The target is a CSD domain-containing protein from the Parcubacteria group, with the sequence MPKKEFGTVKFYNIAKSYGFIESDGKDDIFFPFKAFADDVTAGDVRKLKGAKVEFTTEPGKEGKVFVKNLRPVSAKK

The starting design is a 68-residue minibinder, with the sequence SLAALREEAEDLRLQIRHVRKFIARKKRILRNAKGGGSEESRRFLRKPIRDGRELERELRRVERRINQ

Backbone model:
């Protein structure tokens, strides 16, 4: 099972459908629209800049990293 | 307003920095890969490069409005 990771969104450009997640001590992680979990709403996306998020990653060829199941972290459950 | 335009320009500069850094990193990986990287990997760069150029054009438009 993929290991859950956490980060903070630096920005998400809605018109161009991509953004970057800040990773402590590492290069920022690119993510496209299709990285979003199915339950992410348009309202979630509008507030994404600076939001804490959870996600998984899958490695690809030649250093590609595919972000998946990206969603905001709830403050409380 | 002028303050709003300046804020928009700074946001565009932030996005351009990240897109440029991403493209440069991927280009280095492809240069080091056998055969210059896979065709899929080279095609993957088309959109980020296009998006970066569009952001640069938008920044220039905003900067002109600031300076008029």
């Amino acid at each position: 099972m993929p290991k859950k990771e956490f980060g903070t969104v630096k920005f998400y450009n809605i018109a161009k459908s991509y953004g970057f997640i800040e990773s402590d001590g590492k290069d920022d992680i690119f993510f496209p629209f299709k990285a979003f979990a199915d339950d992410v709403t348009a309202g979630d996306v509008r507030k994404l800049k600076g939001a804490k998020v959870e996600f998984t990653t899958e490695p690809g060829k030649e250093g590609k990293v595919f972000v998946k199941n990206l969603r905001p972290v709830s403050a409380k459950k | 307003s002028l303050a709003a335009l300046r804020e928009e320009a700074e946001d565009l500069r932030l996005q351009i920095r990240h897109v440029r850094k991403f493209i440069a990193r991927k280009k280095r990986i492809l240069r080091n890969a056998k055969g210059g990287g896979s065709e899929e990997s080279r095609r993957f760069l088309r959109k980020p490069i296009r998006d970066g150029r569009e952001l640069e054009r938008e920044l220039r438009r905003v900067e002109r409005r600031i300076n008029q």

All structures and binding effects described here come from computation rather than measurement.

The first mutant changes D to H at position 51, in the binder's second helix, where the aspartate rests against target K16 and Y18. With this mutation, the complex is predicted to form less readily, and D51 stays. The mutant cannot be placed reliably on the target, so contacts offer no explanation; perhaps the rigid ring fits poorly beside these two side chains.

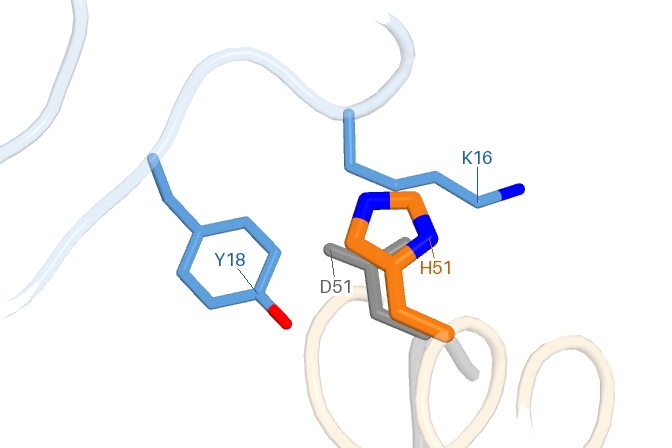
D to H at position 51 beside target K16 and Y18, with the old side chain gray, the new one orange and target residues blue. Only one of the repeated predictions is pictured each time, with dashes for its possible hydrogen bonds; the description keeps to bonds found in a majority of the models.

In the first helix, H to T at position 18 replaces a ring that touches target F11, F20 and D28 and hydrogen-bonds to D28. The prediction is strongly favorable, and this mutant becomes the parent. Threonine keeps those neighbors but hydrogen-bonds to target K10 instead, while binder L14 gains contact with K10 and binder R25 bonds to the D28 backbone. A smaller side chain plausibly lets the helix settle against the target's strands.

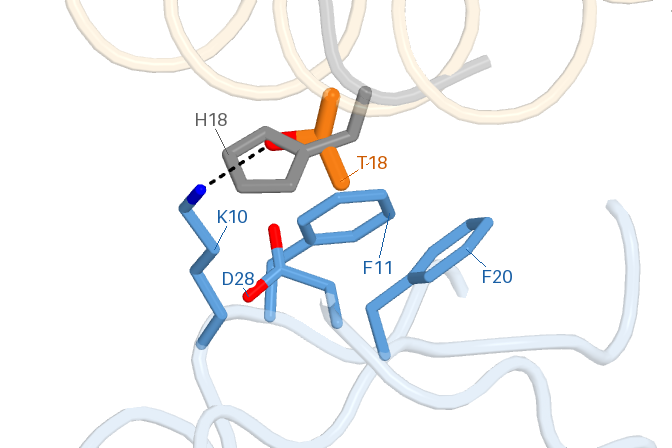
H to T at position 18, with target K10, F11, F20 and D28.

The next mutation, K to R at position 26, replaces a lysine that hydrogen-bonds to the backbone of target G63. Modelled binding improves, and R26 is carried forward. Arginine bonds to the backbone of target E62 and lies against K64, suggesting that its broader charged head suits this loop in the present parent.

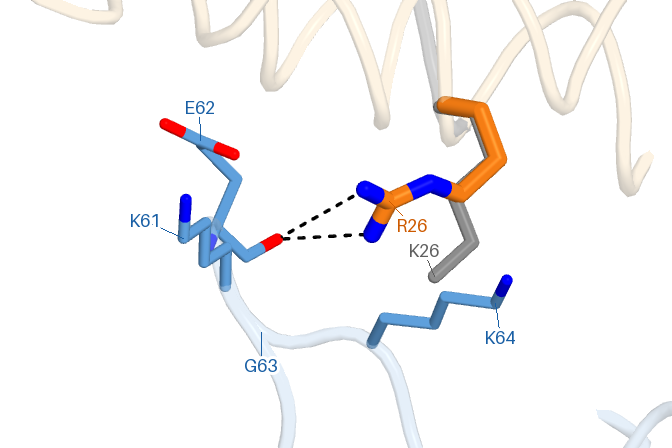
K to R at position 26, with target K61 through K64.

L to Q at position 14 alters a side chain lying against target K10. Grafting this onto the parent leaves its predicted grip about the same, and L14 stays. Glutamine also touches K10, so the contact apparently does not require a hydrophobic residue.

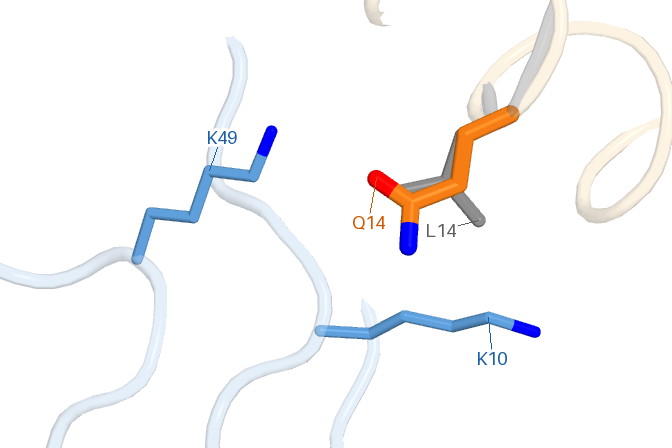
L to Q at position 14, with target K10 and K49.

D to L at position 51 removes the charge beside target K16 and Y18. The computed interface is about as good as the parent's, and D51 remains. Leucine touches both residues; binder Q15 gains a hydrogen bond to target Y18, while binder K47 loses one to the K16 backbone. The charge seems dispensable, which points to shape as histidine's problem.

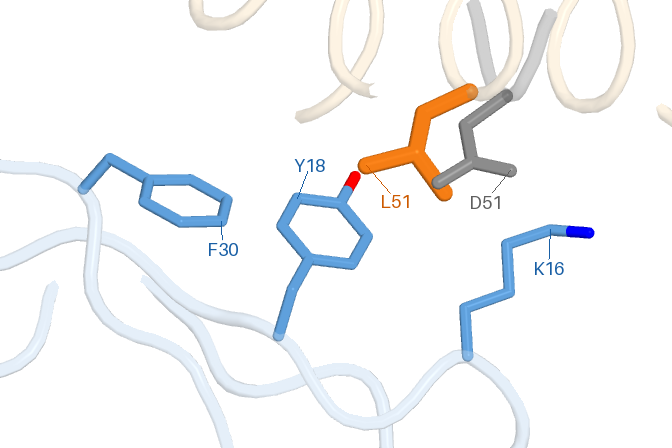
D to L at position 51, with target K16, Y18 and F30.

T to H at position 18 reverts the threonine, which hydrogen-bonds to target K10 and touches F11 and F20. Per the model, this greatly lowers affinity, so T18 is kept. Histidine recovers its bond to target D28, but the bond to K10 disappears, as does binder L14's contact there. This supports the inference that the site prefers a compact residue.

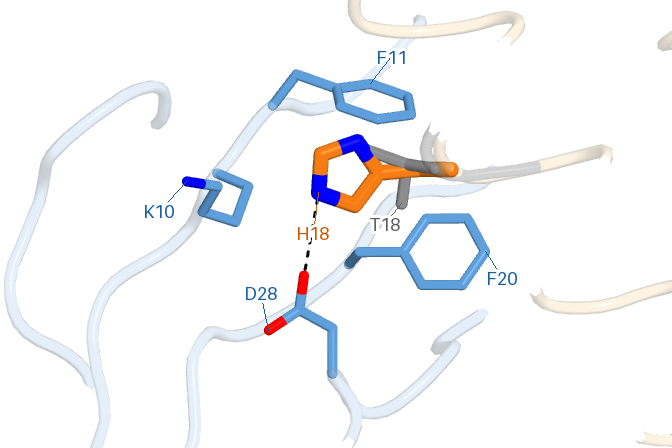
T to H at position 18, with target K10, F11, F20 and D28.

P to M at position 48 replaces a second-helix proline that has no persistent contact with the target. The complex is expected to form more readily, and this mutant becomes the parent. Methionine reaches target Y18, F20 and F30. Binder T18 now also rests against target K10, and binder D51 hydrogen-bonds to target Y18. Meanwhile, binder V19 loses contact with target Y18, binder R26 with target K64, and binder K47 its bond to the target K16 backbone. The gain could reflect covering the aromatic rings, removing a helix-distorting proline, or both.

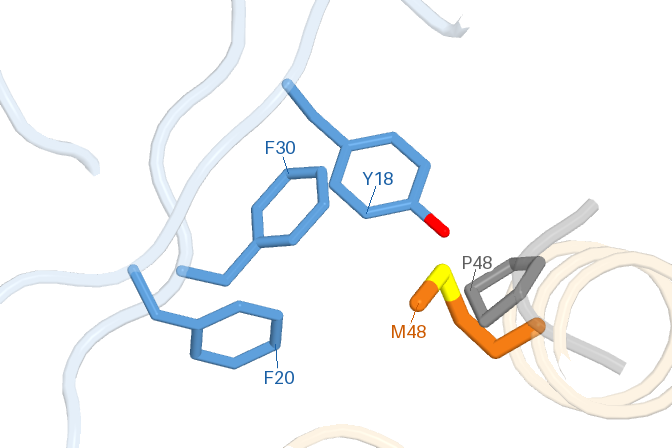
P to M at position 48, with target Y18, F20 and F30.

F to Y at position 22 adds a hydroxyl to a ring seated on target F20 and F30. Essentially no effect is predicted, and F22 stays. Tyrosine keeps both partners, suggesting that the ring does the work.

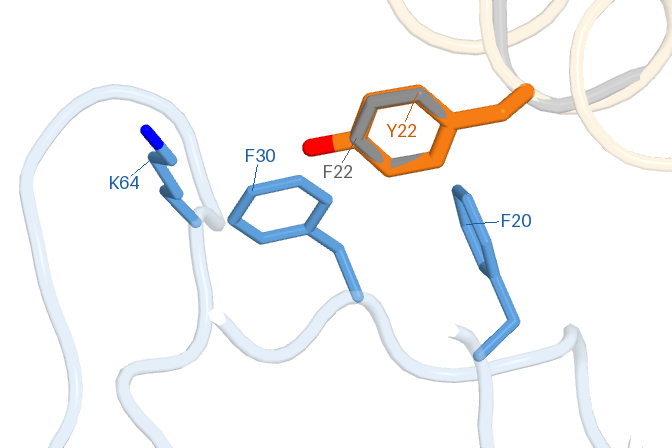
F to Y at position 22, with target F20, F30 and K64.

F to E at position 44 puts an acid in place of a ring touching target F30 and K64. Modelled binding is about unchanged, and F44 remains. Glutamate forms a salt bridge with K64, to which binder S41 also gains a hydrogen bond. Target K10, however, loses its bond with binder T18 and sits near the like charge of binder K21. The new polar contacts may offset these costs and the missing ring.

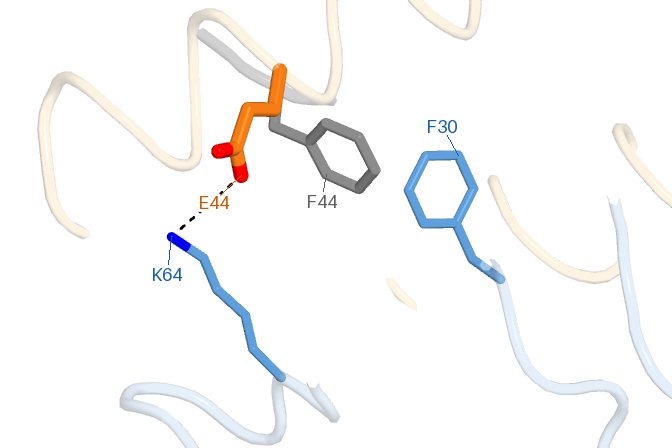
F to E at position 44, with target F30 and K64.

L to Q at position 55 makes a side chain resting on target K16 polar. Introducing it greatly loosens the parent's predicted grip, and L55 is kept. No dependable placement emerges, so the new contacts are unknown. Leucine may cover the hydrocarbon stem of the lysine in a way that an amide cannot.

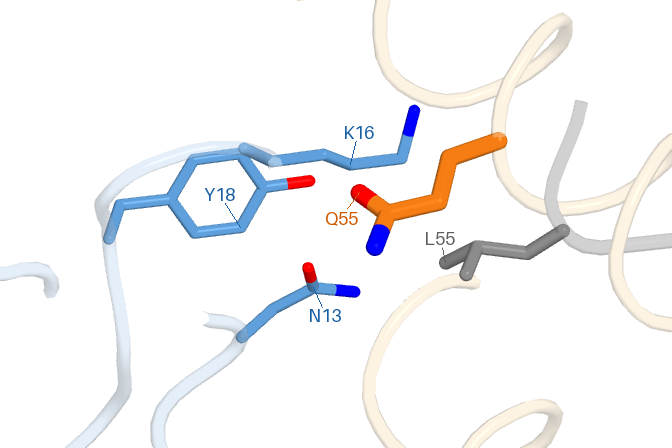
L to Q at position 55, overlaid on the parent's pose, with target N13, K16 and Y18.

L to I at position 55 changes only the branching of that same neighbor of target K16. The predicted interface roughly equals that of the parent, which is retained. Isoleucine still touches K16, although binder T18 no longer rests on target K10. Hydrophobic character appears to matter more here than exact shape.

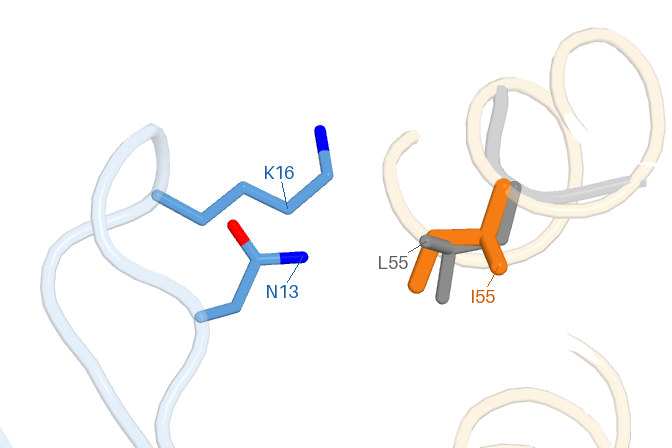
L to I at position 55, with target N13 and K16.

I to R at position 29 places a positive charge where isoleucine leans on target E62. According to the model, affinity hardly changes, and I29 stays. Arginine only grazes target E62 and G63, and binder T18 stops resting on target K10. No salt bridge appears, which may be why the opposite charge brings no benefit.

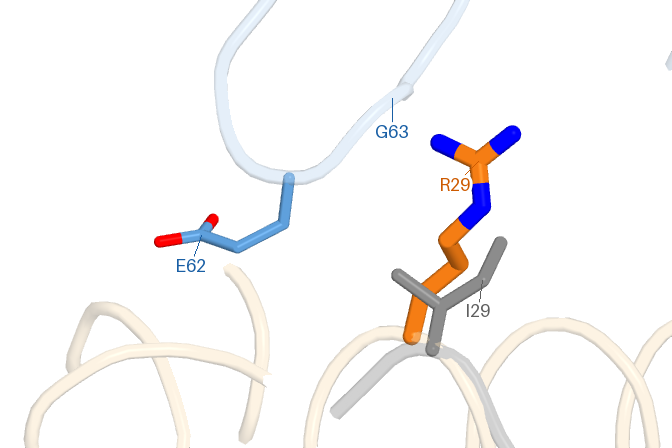
I to R at position 29, with target E62 and G63.

M to A at position 48 trims the side chain covering target Y18, F20 and F30. The complex is predicted to form about as readily, and M48 remains. Alanine makes no lasting contact, and binder D51 loses its salt bridge to target K16 and hydrogen bond to target Y18. Since these losses are tolerated, the earlier gain probably owes more to removing proline than to methionine's contacts.

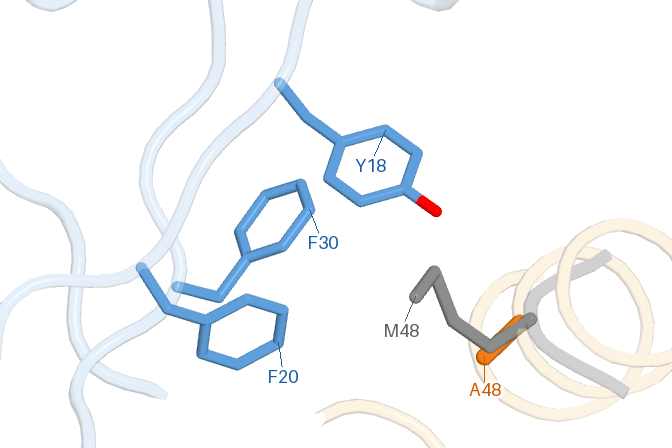
M to A at position 48, with target Y18, F20 and F30.

R to K at position 26 reverts the arginine bonded to the backbone of target E62. The computed effect is neutral, and R26 stays. Lysine merely brushes target E62, G63 and K64, and binder F44 loses contact with K64. Arginine's earlier advantage may depend on its own contact with K64, which this parent already lacks.

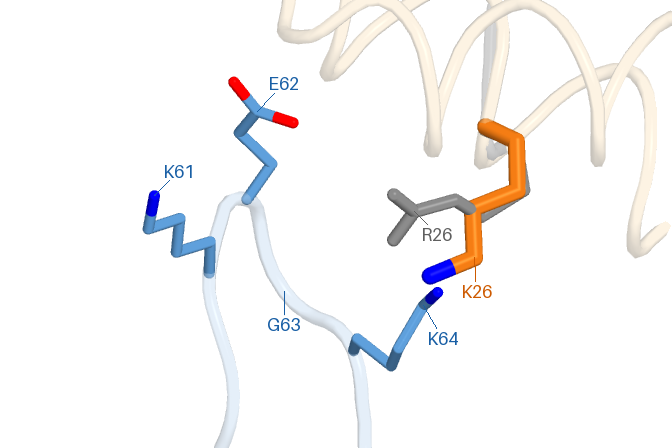
R to K at position 26, with target K61 through K64.

F to V at position 44 shortens the side chain spanning target F30 and K64. Predicted binding is sharply reduced, and F44 is kept. Valine holds no stable contact, and the losses spread: binder M48 leaves target F30, binder T18 no longer rests on target K10, and binder D51 loses its bond to target Y18. Because glutamate is tolerated, the likely fault is valine's short reach or its poorer fit in a helix.

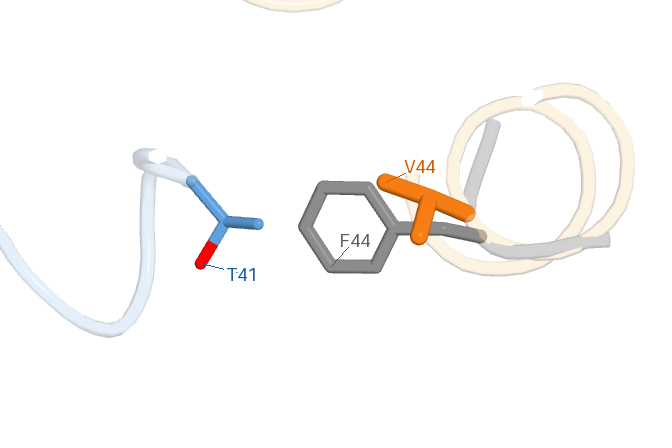
F to V at position 44, with the parent overlaid on the mutant's pose and target T41 drawn.

T to V at position 18 removes the hydroxyl from a residue that hydrogen-bonds to target K10 and touches K10, F11, F20 and D28. The substitution leaves the modelled grip much as it is, and T18 remains. Valine retains only F11 and F20, while binder L14 and F44 lose contact with target K10 and K64, respectively. Compact size, more than the hydrogen bond, thus seems to explain threonine's advantage over histidine.

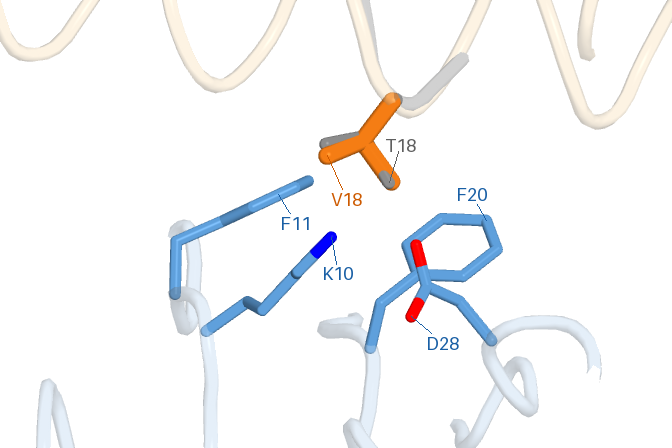
T to V at position 18, with target K10, F11, F20 and D28.

A to M at position 33 lengthens a loop residue that only skims target E62. The interface is expected to be about equal to the parent's, and A33 stays. Methionine settles against E62 as binder I29 loses that contact, and binder S41 gains a hydrogen bond to target K64 as binder F44 leaves it. These exchanges plausibly cancel.

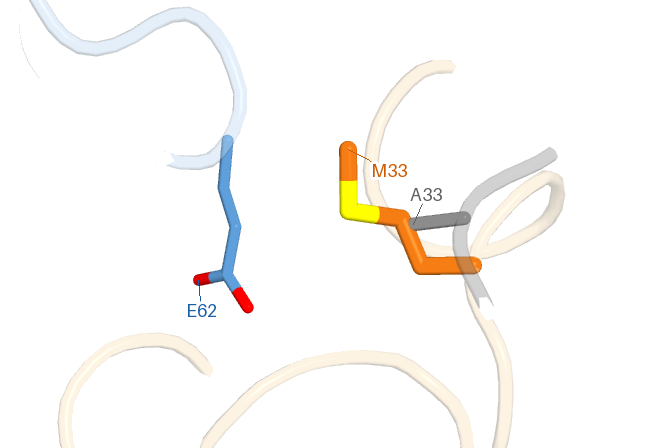
A to M at position 33, with target E62.

The best design combines H to T at position 18, K to R at position 26 and P to M at position 48. It is predicted to bind far better than the starting design, through a confidently modelled interface, and has the sequence SLAALREEAEDLRLQIRTVRKFIARRKRILRNAKGGGSEESRRFLRKMIRDGRELERELRRVERRINQ

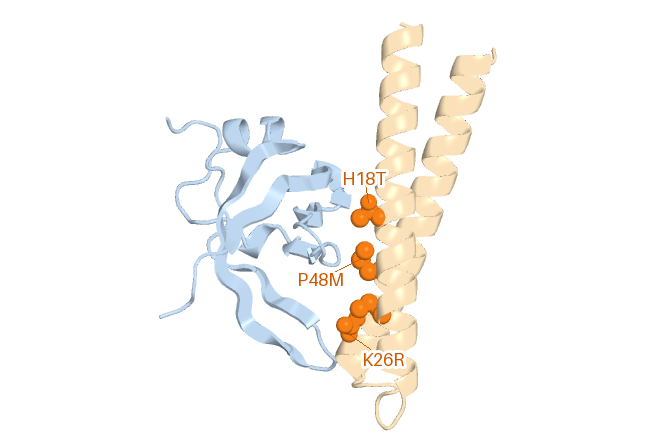
The final complex, with the target pale blue, the binder pale orange and side chains that differ from the start as orange spheres.

The predictions favor a binder whose two helices cover the target's aromatic F11, Y18, F20 and F30. On the first helix, this means a compact T or V at position 18, with either F or Y serving at 22. On the second, it means a side chain at 44 that can reach target K64, whether F or E, a helix-friendly M or A at 48, D or L at 51, and a hydrophobic L or I at 55 against target K16. Arginine at 26 helps in one parent but is interchangeable with lysine in another.

Polar contacts surround this center, although no mutant tests those that follow: binder D11, R25 and E54 form salt bridges with target K49, D27 and K16, respectively, binder Q15 hydrogen-bonds to target N13, and binder S38 and S41 to target E62. The predictions weigh most heavily against H at binder position 18, V at 44 and Q at 55, and also disfavor P at 48 and H at 51.